User: The target is a phosphoesterase from a Deltaproteobacteria bacterium.

Target sequence: MIIGIIADSHDNVPVVKKAIAFLNEKNVNMVIHAGDYVAPFTVRLFKEFNCPWIGVFGNNDGEKKGLTVVSENRIQEPPYELNLGGKSVYIAHDIFPEFPDGNVPGRDIIISGHSHNASVEKRGNQVYINPGELCGYVSGKCTIALLDTEKLEAEIVEIK

Starting minibinder sequence: LPPHYRLLERRVVDEDQAIEALDAAQQAPGGRPLVPSQSRERGDEVTYEAVFENGLVIDIVARDGQLTLFISIDEEIARRQ

The predicted pose of the binder on its target:
Amino acid sequence: MIIGIIADSHDNVPVVKKAIAFLNEKNVNMVIHAGDYVAPFTVRLFKEFNCPWIGVFGNNDGEKKGLTVVSENRIQEPPYELNLGGKSVYIAHDIFPEFPDGNVPGRDIIISGHSHNASVEKRGNQVYINPGELCGYVSGKCTIALLDTEKLEAEIVEIK
Amino acid sequence: LPPHYRLLERRVVDEDQAIEALDAAQQAPGGRPLVPSQSRERGDEVTYEAVFENGLVIDIVARDGQLTLFISIDEEIARRQ
């Protein structure tokens, strides 16, 4: 499966629209949003995905009832775990409160956001993915990740 | 509204109109927010505020399923420019 991974969109409407268009053109199988959407009304834009999407709440997602309604229950409390393409997936906006040393044992794929720093790190048989910030407000770069669950490989893609 | 805000526009909007207003502000010159947008709750009211480097302020207030858009200039930020 090919998974689109985004996080920290922080209501940047123009860039969210570009990311949706990009991911739709790639025909990814699913999109995961690792948190920090902020306003429920901007989450309406994600209805334009041509594939299923899911997510978790981030630390700036205080209006959870509004986010739950607009997303049609696609946004879950972190941590959220599922299987994709025969791989175990762990999703949290910030992994450190539960795992202070940054190691999440017993899962194939670890997805997080929060730091606004894009990274892909293989650790033994695990891959750790932060897509970076979609909003670009902190780093100056708007990024996403593309994950191949069969190869257990991911790449960071800049949205321009 | 804070006393240093100069109100430019106030209107009831739907979600698409709120998105359009935010989109326009974010694409304008100086449309980079000073901080990422934030929400705050006060009673049954939720405010989503974006304050931009150019002094523009977008507030969207949600109450009882209604959105109200406020467009303002932060006069303290505008003076510093």

Reply: All structures and changes in binding described here are computed, not measured.

User: What does swapping the binder's glutamate 49 to proline do?

Reply: It is predicted to boost binding greatly, and this design becomes the incumbent. Neither side chain at this strand position keeps contact with the target, but the binder's loop residue Ser37 gains backbone hydrogen bonds with target His10 and fits against target Asp11. Proline restricts the backbone, so it may help indirectly by positioning that loop.

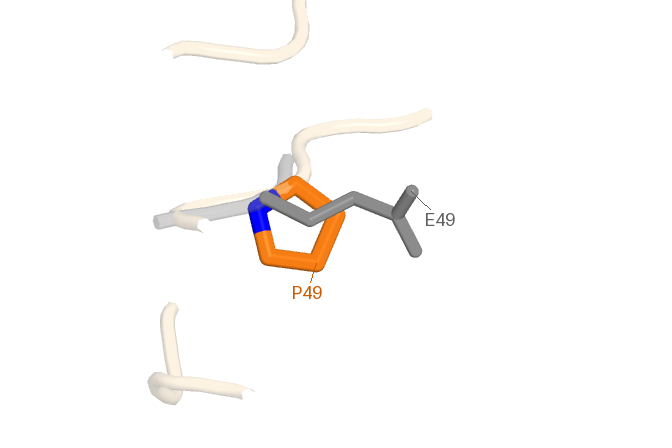
Glutamate 49 to proline, with the old side chain gray and the new one orange; target residues, blue in close-ups, are too distant to appear. The close-ups each come from a single predicted structure, whose polar contacts are dashed; the text follows the consensus of the predictions, so the two can differ.

User: And glutamine 26 to tyrosine, in the first helix?

Reply: Predicted binding diminishes sharply, so the incumbent stays. Binder Gln26 hydrogen-bonds to the backbone of target Asp11 and Val13. Tyrosine keeps the Asp11 bond but loses the one to Val13, and binder Asp23 and Gln27 lose contact with target Pro14. The ring probably fits less well than a slim amide.

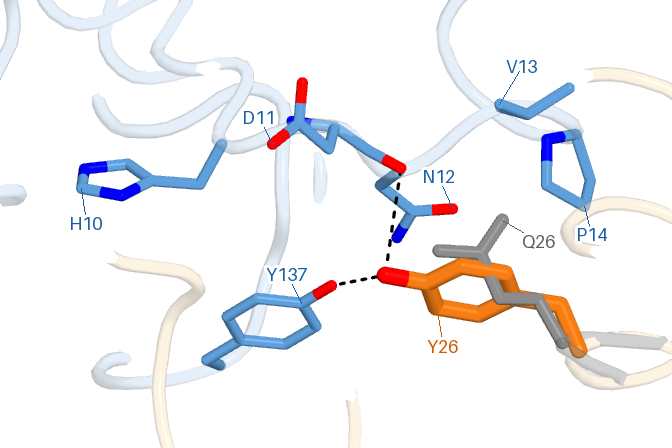
Glutamine 26 to tyrosine, near target Asp11, Asn12, Val13, Pro14 and Tyr137.

User: What about glutamine 38 to arginine together with tyrosine 48 to glutamine?

Reply: The pair is predicted to leave binding about level, and neither swap is kept. On the binder's third strand, Gln48 gives up tyrosine's contacts with target Pro40 and Phe41 but hydrogen-bonds to target Glu63. In the binder's loop, Arg38 leans on target Asn60, which glutamine only grazes, and Ser39 gains hydrogen bonds to the target's backbone. Gains and losses may cancel.

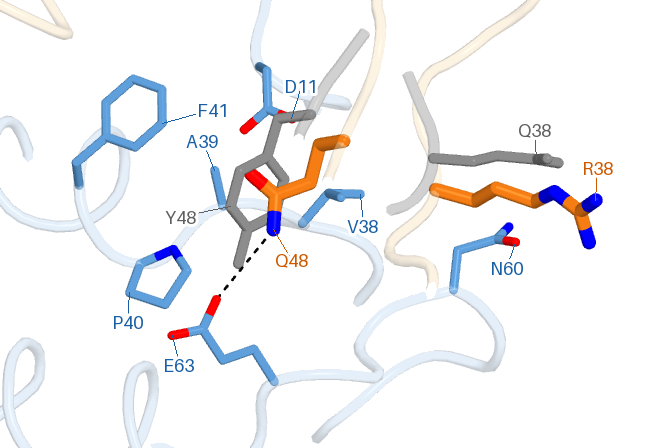
Glutamine 38 to arginine and tyrosine 48 to glutamine, near target Val38, Pro40, Phe41, Asn60 and Glu63.

User: How does serine 37 to tryptophan fare?

Reply: This swap is predicted to diminish binding severely and is dropped. The binder's small loop serine hydrogen-bonds with target His10 and Asp11. Tryptophan still touches Asp11 but makes none of those bonds, suggesting that this spot favors a compact polar group over a broad ring.

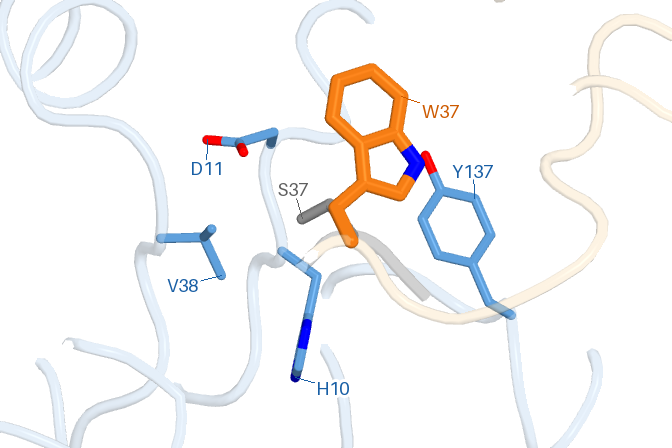
Serine 37 to tryptophan, beside target His10, Asp11, Val38 and Tyr137.

User: What happens with leucine 22 to arginine?

Reply: A large drop in binding is predicted, and the incumbent stands. Leu22, in the binder's first helix, rests against target Val13 and Phe41. With arginine the binder cannot be placed reliably, so its new contacts are unknown. Burying a charge against this hydrophobic patch is a likely cost.

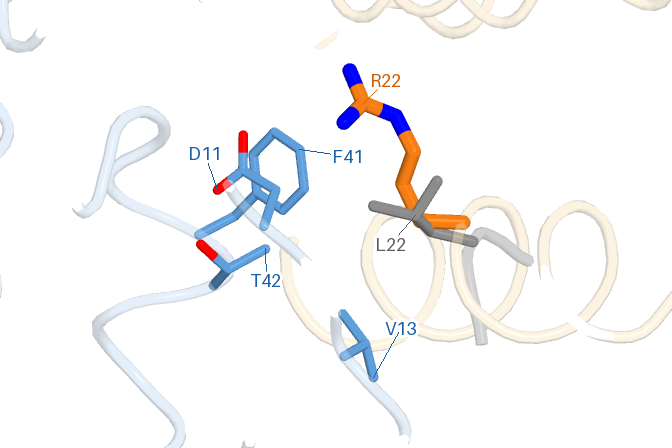
Leucine 22 to arginine, near target Asp11, Val13, Phe41 and Thr42.

User: Suppose the same helix takes aspartate 16 to glutamate and alanine 18 to tryptophan.

Reply: Together they are predicted to diminish binding heavily, so both are discarded. In the incumbent, Asp16 forms a salt bridge with target Arg44, and Ala18 sits against target Phe41. The new complex is too uncertain to read contacts from. Glutamate preserves the charge while tryptophan adds much bulk, so crowding is plausible, but neither swap is tested alone.

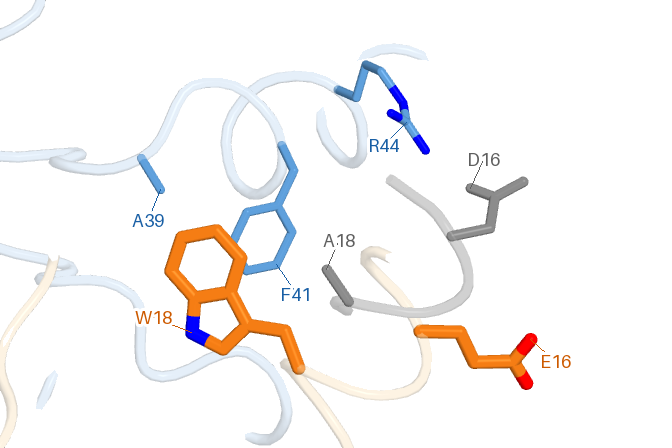
Aspartate 16 to glutamate and alanine 18 to tryptophan, near target Ala39, Phe41 and Arg44.

User: What about glutamate 41 to arginine, on the binder's second strand?

Reply: That is predicted to boost binding, and it joins Pro49 in the new incumbent. The binder's glutamate lies near target Glu63, placing negative charges together, whereas arginine forms a salt bridge with it. Turning repulsion into attraction probably explains the gain. Binder Ile19 also picks up contact with target Thr42.

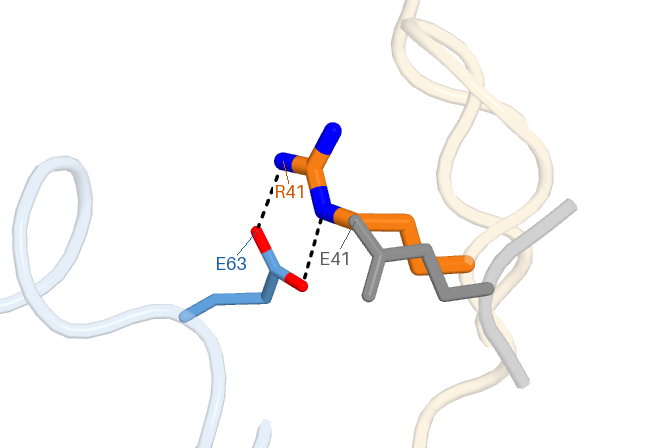
Glutamate 41 to arginine, next to target Glu63.

User: Does glutamate 53 to glutamine change anything?

Reply: Predicted binding hardly moves, and the swap is not kept. Neither residue at this binder loop position has lasting contact with the target, so the charge seems to matter little.

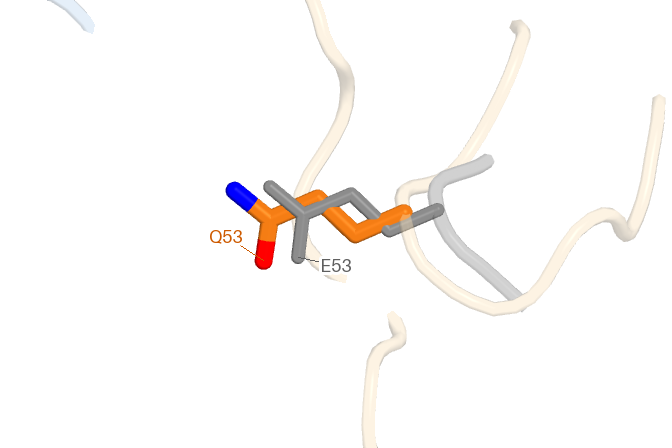
Glutamate 53 to glutamine, with no target residue near enough to be drawn.

User: And tyrosine 48 to proline?

Reply: It is predicted to diminish binding greatly, leaving the incumbent in place. Binder Tyr48 lies against target Ala39, Pro40 and Phe41, while proline merely brushes target Glu63. Binder Arg41 and Val46 also lose their hold on Glu63. Since glutamine is tolerated here in the earlier paired swap, losing the ring may be only part of the cost: proline may also distort the strand.

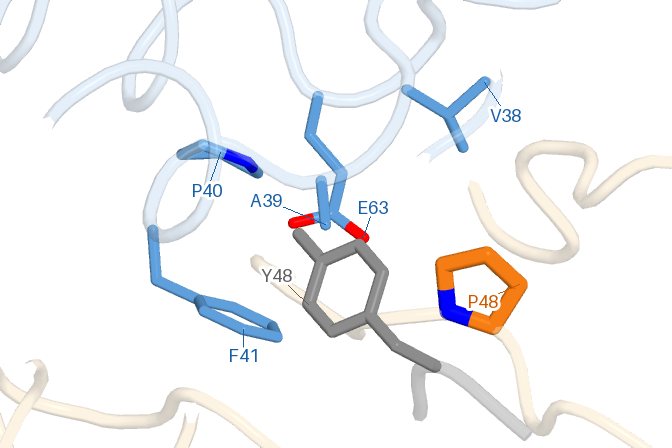
Tyrosine 48 to proline, near target Val38, Ala39, Pro40, Phe41 and Glu63.

User: How about glutamine 38 to lysine?

Reply: Binding is predicted to stay much the same, so the incumbent keeps glutamine. Like arginine before it, the binder's lysine rests against target Asn60, where glutamine makes only glancing contact. That extra touch appears to add little.

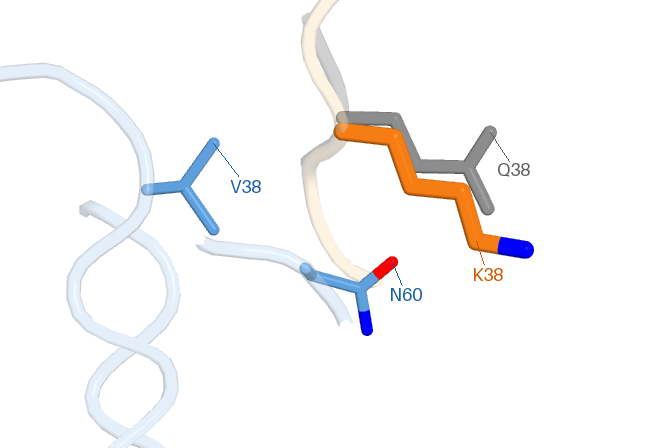
Glutamine 38 to lysine, beside target Val38 and Asn60.

User: What comes of proline 33 to alanine with alanine 50 to glutamine?

Reply: The prediction is a boost in binding, and both swaps enter the incumbent. In the binder's loop, Ala33 touches target Tyr137 as proline does, and Pro36 gains contact with target His116. On the third strand, Gln50 just reaches target His10, Asp11 and Tyr137, where alanine has no lasting contact. The loop may settle better, but the credit cannot be assigned to either swap.

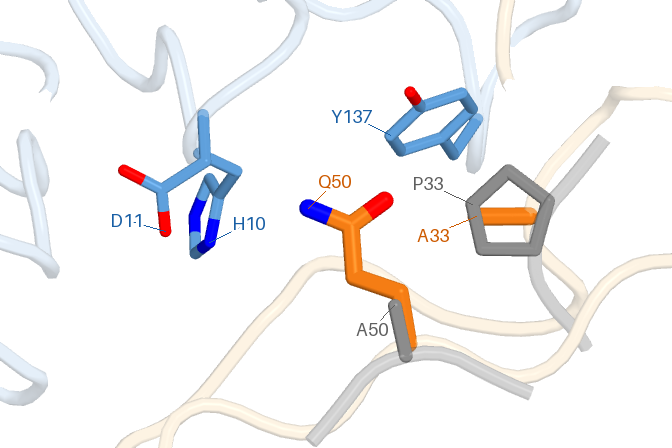
Proline 33 to alanine and alanine 50 to glutamine, near target His10, Asp11 and Tyr137.

User: And isoleucine 60 to valine plus leucine 67 to phenylalanine?

Reply: No real change in binding is predicted, and the incumbent carries on without them. These positions, on the binder's fourth and fifth strands, touch target Phe41 before and after. Both remain hydrophobic, which may be why the shift in sizes is tolerated.

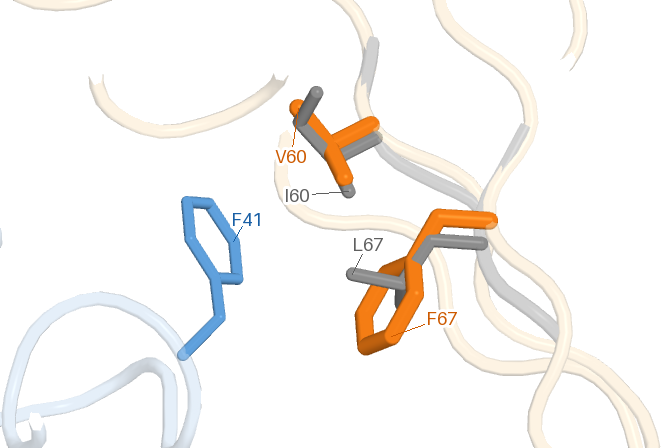
Isoleucine 60 to valine and leucine 67 to phenylalanine, around target Phe41.

User: What does glutamine 50 to proline do?

Reply: It is predicted to diminish binding steeply and is set aside. The binder loses glutamine's light contacts, and its Ile19 parts from target Thr42 and Leu45. Alanine at position 50 also lacks steady contacts, so the likelier cause is backbone strain from placing another proline directly after Pro49.

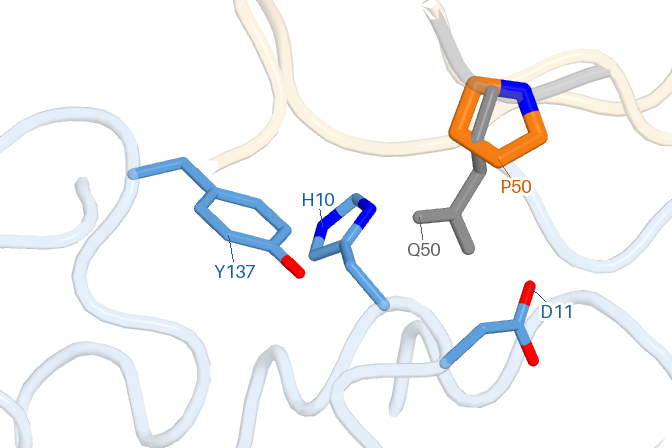
Glutamine 50 to proline, near target His10, Asp11 and Tyr137.

User: How does glutamine 26 to tryptophan compare?

Reply: Predicted binding falls far below that of the incumbent, which stays. Tryptophan still touches target Asn12 and Pro14 but loses glutamine's hydrogen bonds to the backbone of target Asp11 and Val13. Binder Arg32 also lets go of target Tyr137. As with tyrosine, a bulky ring seems to disturb a close polar fit.

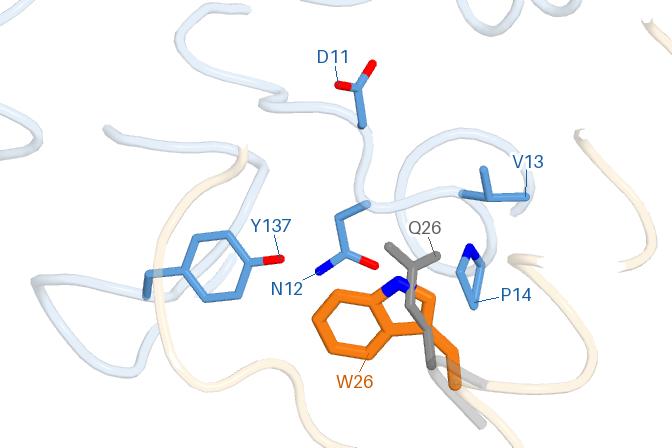
Glutamine 26 to tryptophan, among target Asp11, Asn12, Val13, Pro14 and Tyr137.

User: What about proline 36 to arginine?

Reply: This design is predicted to diminish binding and is not adopted. The binder's loop proline nestles against target His10, His116, Tyr137 and Val138. Arginine keeps the others but loses Val138, and a long, flexible side chain may hold the loop's shape less well.

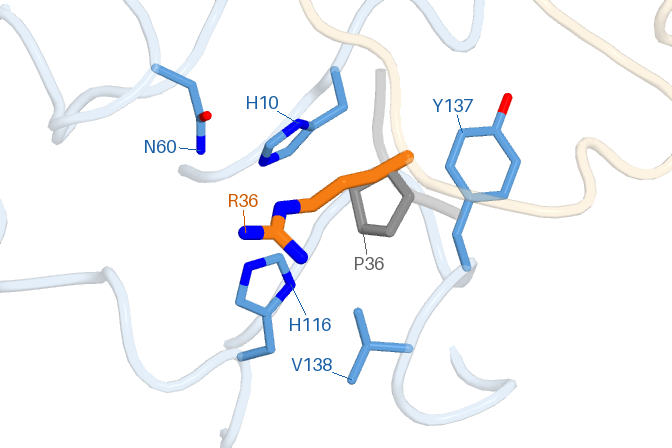
Proline 36 to arginine, near target His10, His116, Tyr137 and Val138.

User: And aspartate 16 to glutamine?

Reply: The predicted effect on binding is negligible, so aspartate stays. Glutamine loses the salt bridge to target Arg44, which therefore seems dispensable, perhaps because binder Glu15 also pairs with that arginine. This hints, without proving it, that Trp18 causes the drop in the earlier paired swap.

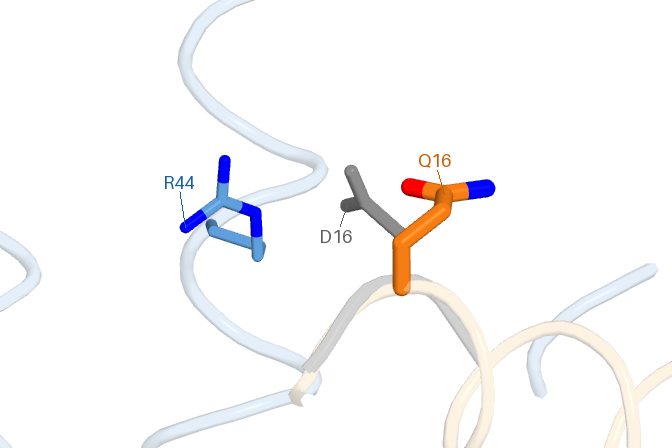
Aspartate 16 to glutamine, beside target Arg44.

User: Which design is best overall?

Reply: The incumbent, which carries proline 33 to alanine, glutamate 41 to arginine, glutamate 49 to proline and alanine 50 to glutamine. It is predicted to bind far more strongly than the starting design, with a confidently modelled interface.

Final sequence: LPPHYRLLERRVVDEDQAIEALDAAQQAPGGRALVPSQSRRRGDEVTYPQVFENGLVIDIVARDGQLTLFISIDEEIARRQ

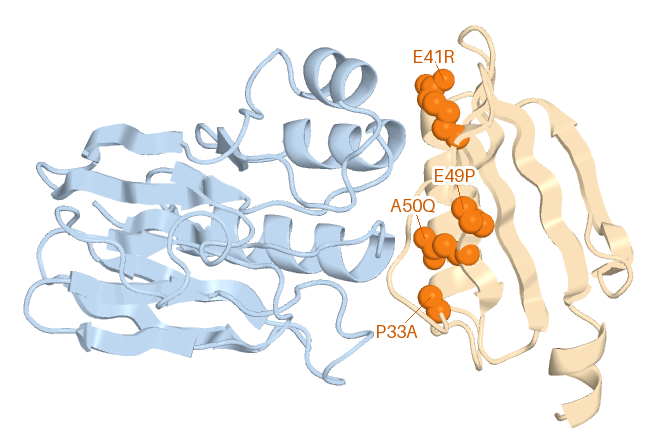
The final complex, with the target pale blue, the binder pale orange and side chains that differ from the start as orange spheres.

User: What does this target want from a binder?

Reply: The predictions favor hydrophobic cover for target Val13 and Phe41, supplied by binder Ala18, Ile19 and Leu22 in the helix and Tyr48, Ile60 and Leu67 in the strands. Beside that patch, they favor compact hydrogen-bonding side chains: binder Gln26 for the backbone of target Asp11 and Val13, and binder Ser37 for target His10 and Asp11. The binder's loop also meets target Tyr137 through Arg32, Ala33 and Pro36.

A positive charge at binder position 41 is favored opposite target Glu63. Binder Glu15 and Asp23 pair with target Arg44 and Lys17, while binder positions 16, 38 and 53 appear more forgiving. Proline is favored at binder position 49, apparently for indirect reasons, as is the combination of Ala33 and Gln50.

On the binder, the predictions argue against large rings at 26 and 37, arginine at 22 or 36, proline at 48 or 50 and, less certainly, tryptophan at 18.